# Fitting a minibinder to a bacterial MmcQ/YjbR protein

How does a small helical protein grip a surface that is part grease and part charge? This site on a bacterial MmcQ/YjbR family DNA-binding protein mixes aromatic rings and methionines with lysines and polar loops. A binder has to cover the oily groups without leaving the polar ones cut off from both water and bonding partners.

Target sequence: MNINDLKNYCLNKKGVYIDFPFDDRTITFKIGSKMFALSDIKTGEEKNLKVNLKCNPELAMDLRNIYEGVIPGWHMNKKHWNSVFLNSDIPINEIFKMIDHSYELVFKSLKKSEKAKIEV

Starting binder: MELSKTAKRLVKKFAKKFGASEEDMEDVFYMFYPLIEKLIKDLESDEDLEDYVFVMYHIWKEKKNQ

Here is the predicted structure of the unmutated complex.
Amino acid sequence: MNINDLKNYCLNKKGVYIDFPFDDRTITFKIGSKMFALSDIKTGEEKNLKVNLKCNPELAMDLRNIYEGVIPGWHMNKKHWNSVFLNSDIPINEIFKMIDHSYELVFKSLKKSEKAKIEV
Amino acid sequence: MELSKTAKRLVKKFAKKFGASEEDMEDVFYMFYPLIEKLIKDLESDEDLEDYVFVMYHIWKEKKNQ
């Protein structure tokens, strides 16, 4: 799984857009005014490619125990965010479920006007 | 330029929450000023800003240490 695979999967979700709000290397996937996925496009080797995803705190701890490729969120609040390595011990369908979970959590937290624009 | 009243309050809050000095967090807010003011306007709560500010702080730290 490479950065283009990540971009394609995220962009197929309703209301998702790409932004570089911080610098020229931190790609963010946003809905409304909030981020649900972040990655560093200048990590170098694809084996080090990871995505930061929001996660329910209990599930986040469980996933870290199941998968070597799931660690506490890099440069993020470690209670609510995981870093998920895209080319590790994690099956690709489980990575997609983790992306879906992050999207759902952030979508539910949007203000009503932002949700309405996405659902149209 | 001078940070808004809301931004000054957030500097103190996030400095304490992240264990950073107020001076360092103020530097973070100046580095990301246009984004900070847009987020204050667009987001409903301080907690909504936290994820953004945490990333900003770590980017600032990395640049400071180079």

Every structure and outcome here comes from computation, and none from measurement. Replacements are always in the binder, and each design is built on and compared with the current lead, initially the starting sequence.

## 1. F32L+L43N

Binder Phe32, in helix 2, rests on target Phe22, while loop residue Leu43 lies against target Ser33 and Lys34. Does F32L+L43N make binding tighter, looser or the same?

Looser, by prediction, so the pair is dropped. Leu32 still meets Phe22, but Asn43 only grazes target Lys111. Lost loop packing may contribute, though neither replacement is isolated.

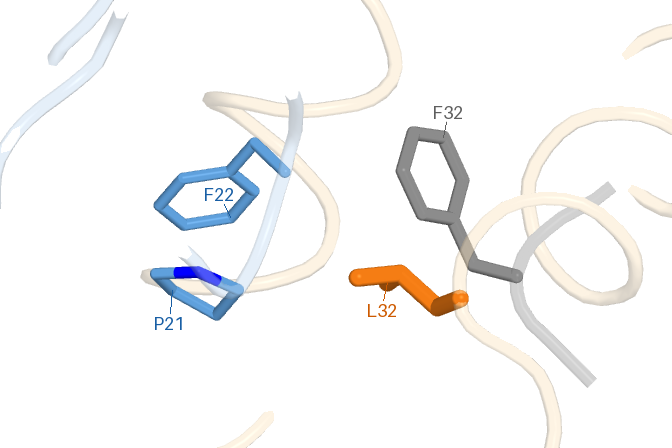
F32L beside target Pro21 and Phe22, with the old side chain gray, the new one orange and target residues blue. These views use one predicted model apiece and draw its polar contacts as dashes; the discussion ignores those that don't recur across predictions.

## 2. F32W+H58Q

Binder Phe32 touches target Phe22, and His58, in helix 3, touches target His75. How does binding fare with F32W+H58Q?

Predicted binding is about unchanged, and the current lead stays. Both contacts survive, and Trp32 adds a hydrogen bond to the Phe22 backbone. Losses elsewhere, including binder Glu50's bond to target Asn77, may offset it.

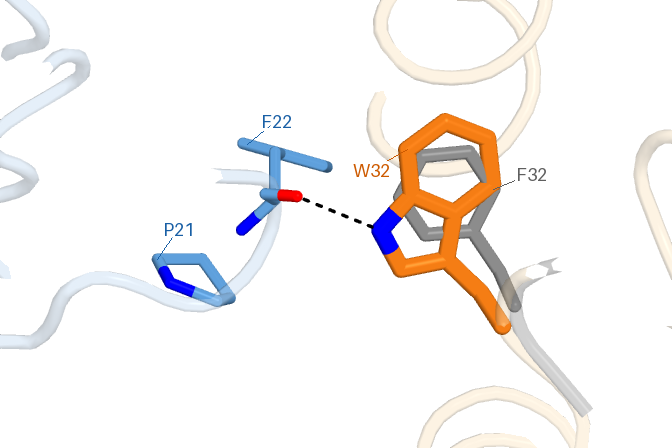
F32W near target Pro21 and Phe22.

## 3. F54R+H58Y

On binder helix 3, Phe54 covers target His75 and Met76, and His58 also meets His75. What does F54R+H58Y do to affinity?

It raises predicted affinity, making this the current lead. Arg54 keeps both contacts and reaches target Asn77, while Tyr58 stays on His75. Binder Asp51 loses its salt bridge to target Lys54. Side chains combining packing surface with polar tips may suit this partly polar loop, but the credit belongs to the pair.

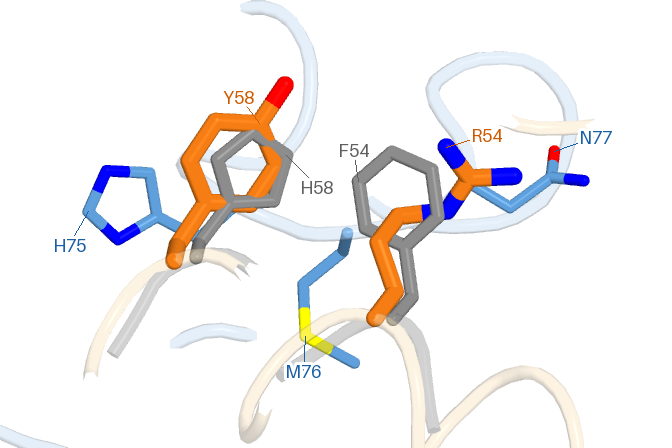
F54R+H58Y against target His75, Met76 and Asn77.

## 4. L43Y+Y52L

Binder Leu43 contacts target Ser33 and Lys34. Tyr52, in helix 3, nestles against target Phe22 and Met35 and hydrogen-bonds to the Ser33 backbone. Would L43Y+Y52L compromise the hold?

Yes, severely in the model, and the pair is discarded. Tyr43 finds no stable partner. Leu52 retains the oily contacts but has no hydroxyl for the backbone bond. Either loss could matter.

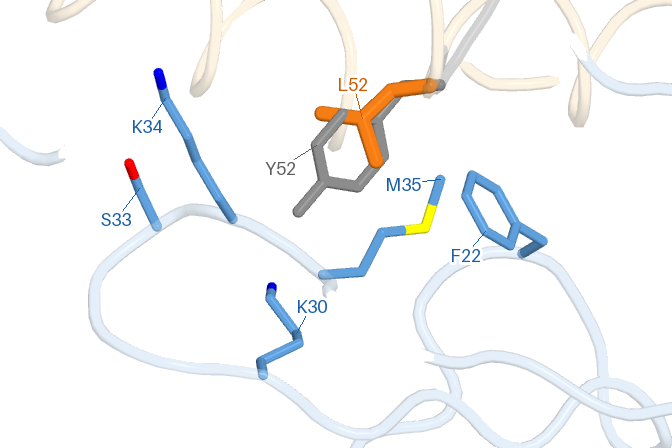
Y52L among target Phe22, Lys30, Ser33, Lys34 and Met35.

## 5. L43H+R54Y

Binder Leu43 leans on target Ser33 and Lys34, and Arg54 spans target His75 through Asn77. Is binding tighter, looser or the same with L43H+R54Y?

It is predicted to be looser, so neither is kept. His43 trades its packing for a hydrogen bond to Ser33, and Tyr54 lets go of His75. This design alone cannot separate the two effects.

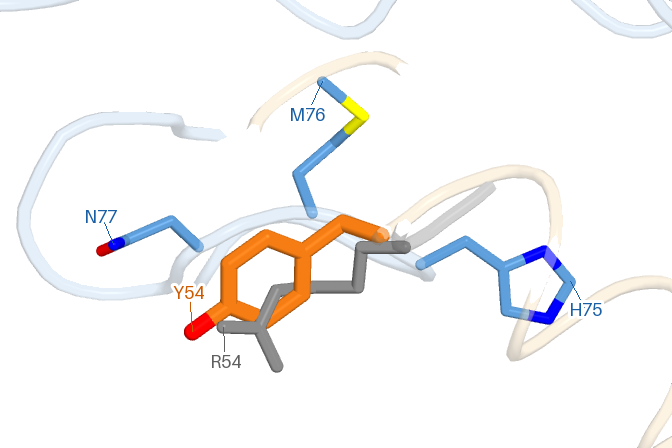
R54Y beside target His75, Met76 and Asn77.

## 6. M56Y

Binder Met56, in helix 3, sits against target Phe22. How does binding respond to M56Y?

Modelled binding is greatly impaired, and methionine stays. Tyr56 gains a hydrogen bond to the target Pro21 backbone, but binder Phe32 loses Phe22 and binder Leu35 loses Pro21. The rigid ring probably crowds its neighbours off this loop.

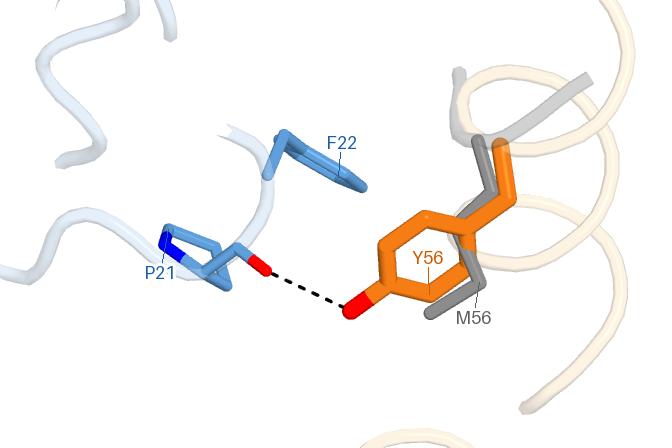
M56Y next to target Pro21 and Phe22.

## 7. L35W

Binder Leu35, in helix 2, touches target Pro21. What happens to affinity with L35W?

Predicted affinity falls sharply, so leucine remains. Trp35 still touches Pro21, and the contacts do not explain the drop. The bulky indole may simply be hard to accommodate.

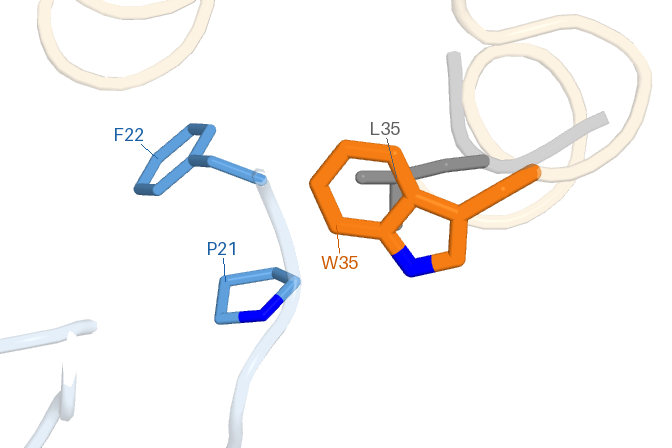
L35W with target Pro21 and Phe22.

## 8. R54Y

Binder Arg54 lies along target His75, Met76 and Asn77. Would R54Y alone weaken the grip?

Unlikely: the predicted hold is about the same, and arginine stays. Tyr54 gives up His75, while binder Asp51 regains its salt bridge. This points to L43H as the likely liability in design 5.

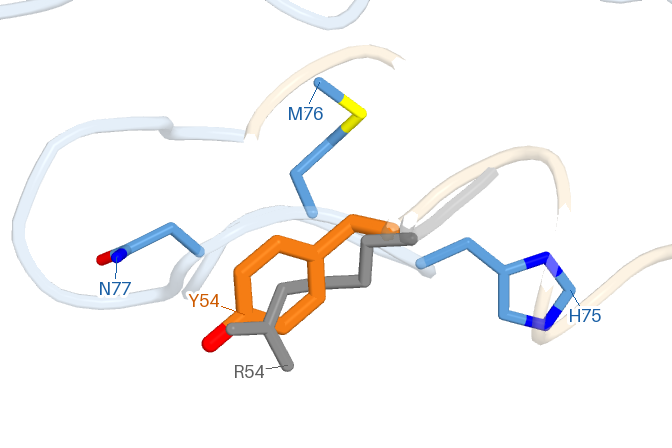
R54Y alongside target His75, Met76 and Asn77.

## 9. M56W

Binder Met56 offers target Phe22 a flexible, unbranched side chain. Does M56W tighten binding, loosen it or leave it the same?

The prediction is far looser, and the replacement is dropped. Like tyrosine, Trp56 bonds to the target Pro21 backbone, yet here the neighbours keep their contacts. Poor accommodation of a large ring could explain both results better than any particular lost contact.

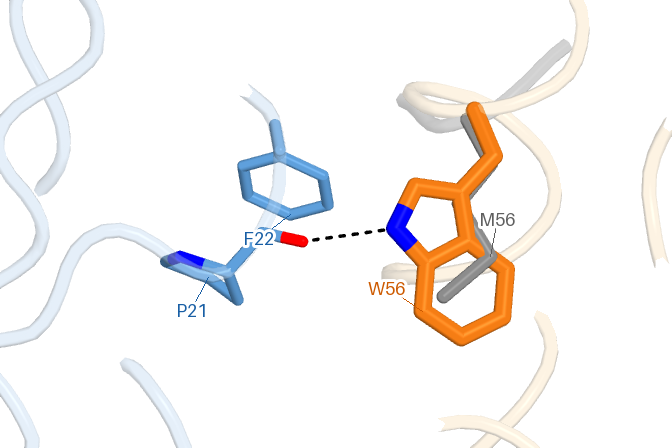
M56W near target Pro21 and Phe22.

## 10. V55P

Binder Val55, in helix 3, bridges target Phe22 and Met76. How does binding turn out with V55P?

Predicted binding improves, and this becomes the current lead. Pro55 keeps both contacts, binder Asp51 recovers its salt bridge to target Lys54, and binder Tyr52 reaches target Pro21. Proline usually disrupts helices, but here its compact ring or a local bend may seat the neighbours better.

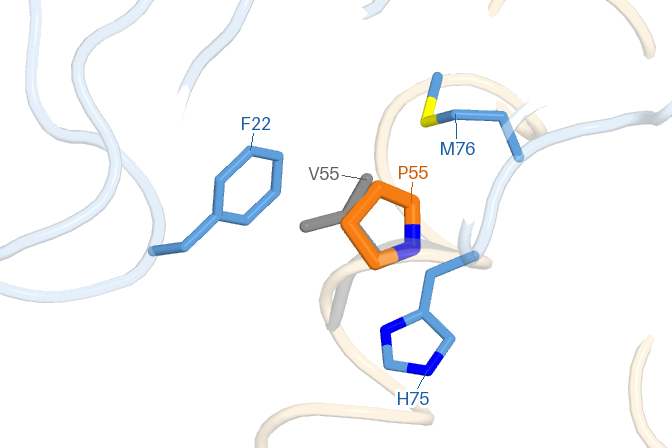
V55P among target Phe22, His75 and Met76.

## 11. D42E+M56A

Binder Asp42, in helix 2, hydrogen-bonds through its backbone to target Lys111, and Met56 contacts target Phe22. What does D42E+M56A do to affinity?

It leaves computed affinity about level, so the current lead stands. Glu42 preserves the backbone bond, and little Ala56 still reaches Phe22. In this pairing, at least, position 56 tolerates shrinking.

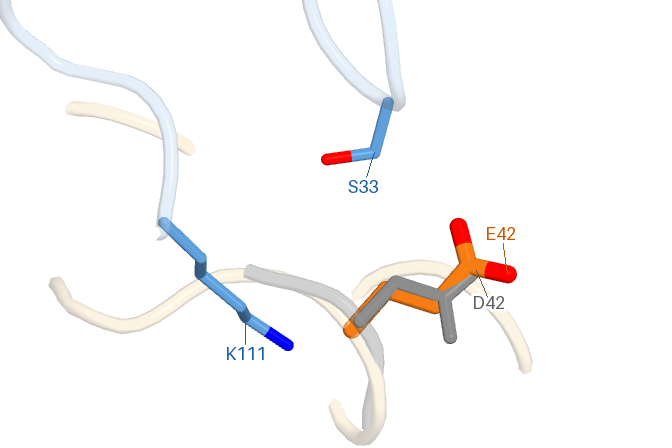
D42E beside target Ser33 and Lys111.

## 12. Y33Q+I59T

Binder Tyr33, in helix 2, has no lasting target contact, while Ile59, in helix 3, presses on target Phe22. Would Y33Q+I59T compromise the hold?

Unlikely: the hold is predicted to tighten, and both replacements join the current lead. Gln33 also lacks a steady partner, and Thr59 only brushes target Phe22 and Asp23. The contacts do not account for the gain.

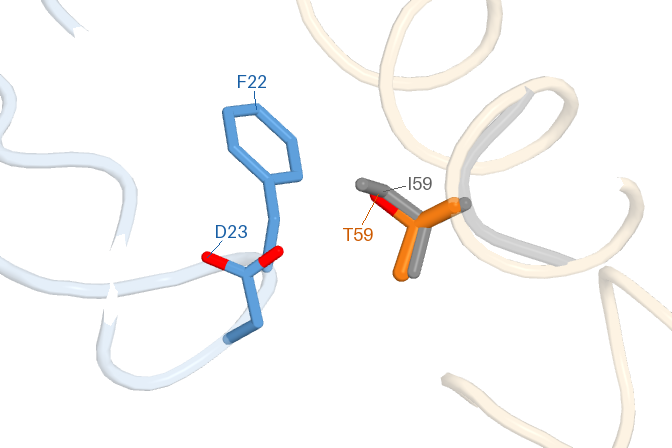
I59T near target Phe22 and Asp23.

## 13. R54Y

In this updated binder, Arg54 still spans target His75 through Asn77. Is R54Y now tighter, looser or the same?

About the same in predicted binding, so arginine remains. Tyr54 touches all three residues this time, suggesting again that either long side chain can cover the loop.

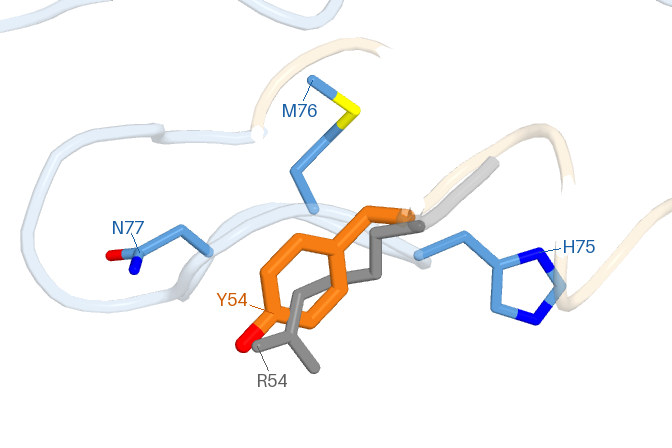
R54Y against target His75, Met76 and Asn77.

## 14. Y52I+R54S

Binder Tyr52 now hydrogen-bonds to target Lys30 as well as the Ser33 backbone, and Arg54 covers the target's His75 loop. How does binding fare with Y52I+R54S?

It is heavily impaired in the model, and neither is kept. Ile52 touches target Phe22 and Met35 but makes neither bond. Ser54 exchanges its packing for a bond to the His75 backbone. Both side chains may be too short for their jobs.

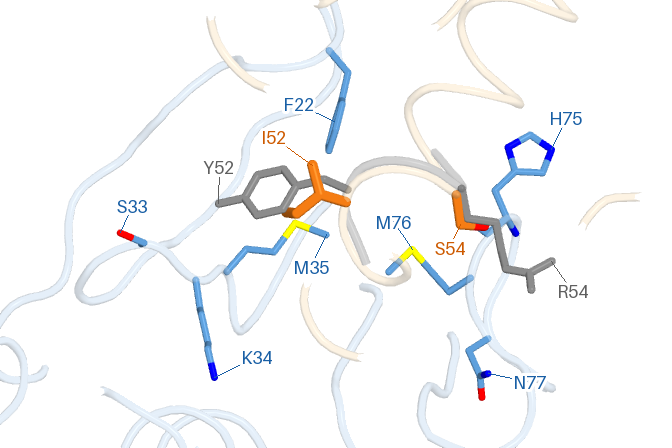
Y52I+R54S with target Phe22, Ser33 through Met35, and His75 through Asn77.

## 15. D42E

Binder Asp42 holds target Lys111 through a backbone hydrogen bond. What does D42E alone do to affinity?

Expected affinity hardly moves, and aspartate stays. Glu42 keeps that bond and adds one to target Ser33, which may only repay the cost of displacing water.

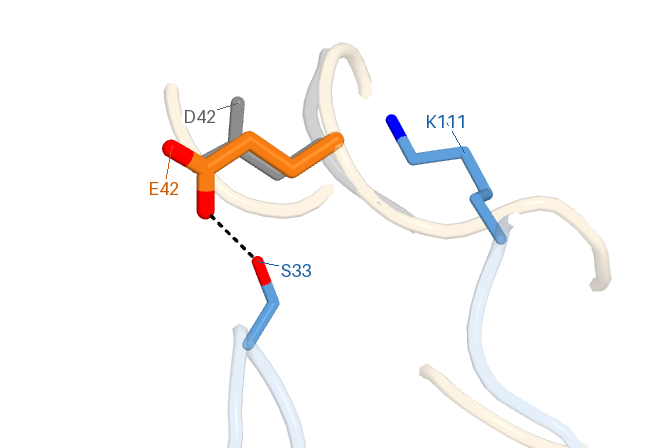
D42E near target Ser33 and Lys111.

## 16. E44D+T59V

Binder loop residue Glu44 rests against target Lys111, and Thr59 skims target Phe22 and Asp23. Would E44D+T59V weaken the grip?

Probably not: the modelled hold is similar, and the current lead is retained. Asp44 adds a salt bridge to Lys111, while Val59 remains peripheral. Water may screen the new charge pair, limiting its value.

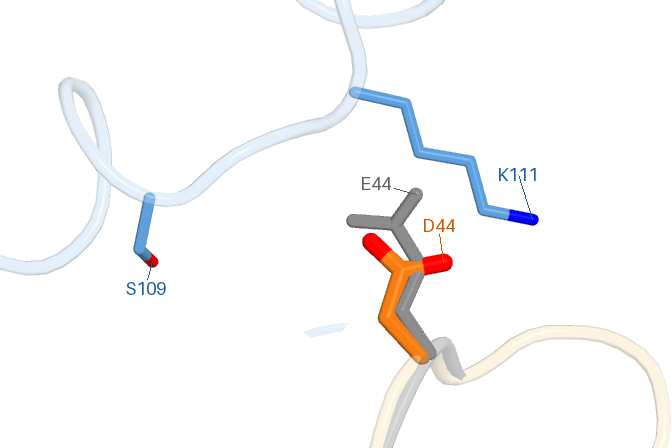
E44D beside target Ser109 and Lys111.

## 17. E50F

Binder Glu50, in helix 3, hydrogen-bonds to target Asn77. Does E50F give tighter, looser or similar binding?

Much looser, by prediction, so glutamate stays. Phe50 finds no steady contact, binder Asp51 loses target Trp81, and binder Tyr52 loses its bond to target Lys30. Glu50 may help position a wider polar network.

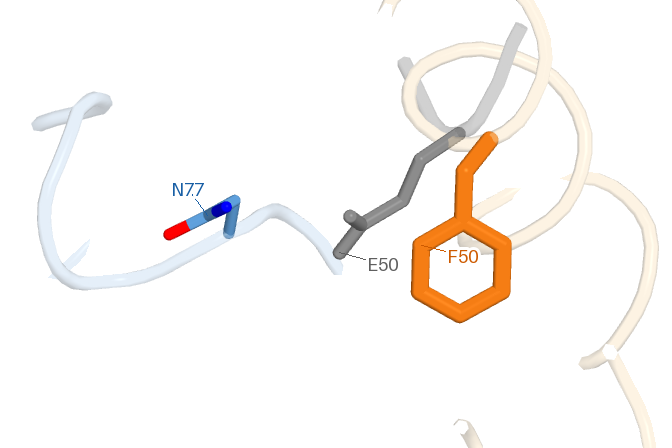
E50F near target Asn77.

## 18. Y52F+P55A

Binder Tyr52 bonds to target Lys30 and Ser33, while Pro55 bridges target Phe22 and Met76. How does binding respond to Y52F+P55A?

Predicted binding is greatly impaired, and the pair is dropped. Phe52 lies against target Phe22, Lys34 and Met35 but makes neither hydrogen bond, and Ala55 loses Met76. The missing hydroxyl is a plausible cause, though the loss of proline could also matter.

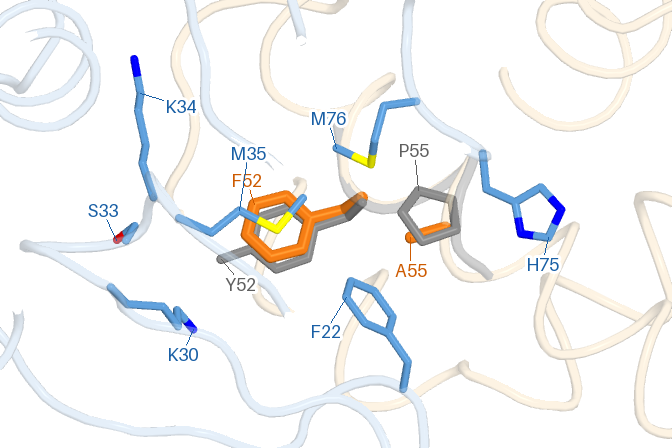
Y52F+P55A among target Phe22, Lys30, Ser33 through Met35, His75 and Met76.

## What this target wants

The best binder is design 12, which carries Y33Q+F54R+V55P+H58Y+I59T. Its predicted binding is far better than the start's, and its interface is modelled with confidence.

Final sequence: MELSKTAKRLVKKFAKKFGASEEDMEDVFYMFQPLIEKLIKDLESDEDLEDYVRPMYYTWKEKKNQ

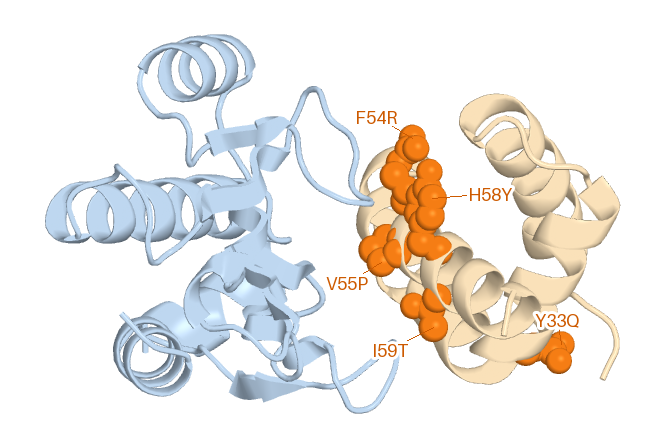
The final complex, with the target pale blue, the binder pale orange and side chains that differ from the start as orange spheres.

The predictions favor a snug hydrophobic cluster around target Pro21 and Phe22, built from binder Phe32, Leu35, Tyr52, Pro55 and Met56. Proline at 55 is the only gain traced to a single replacement. Tyrosine seems to suit 52 because it both packs and hydrogen-bonds, although every alternative comes with a second replacement.

Along the target's His75 loop, they favor binder Arg54 or Tyr54 together with Tyr58. Acidic binder residues supply the polar anchors: Asp48 to target Lys34, Glu50 to target Asn77, and Asp51 to target Lys54 and Trp81. Binder Leu43 adds packing against target Ser33 and Lys34.

The models argue against large rings at binder positions 35 and 56, phenylalanine at 50, and polar substitutes for Leu43. Above all, they favor preserving the fit, since an extra hydrogen bond or salt bridge repeatedly brings no predicted gain.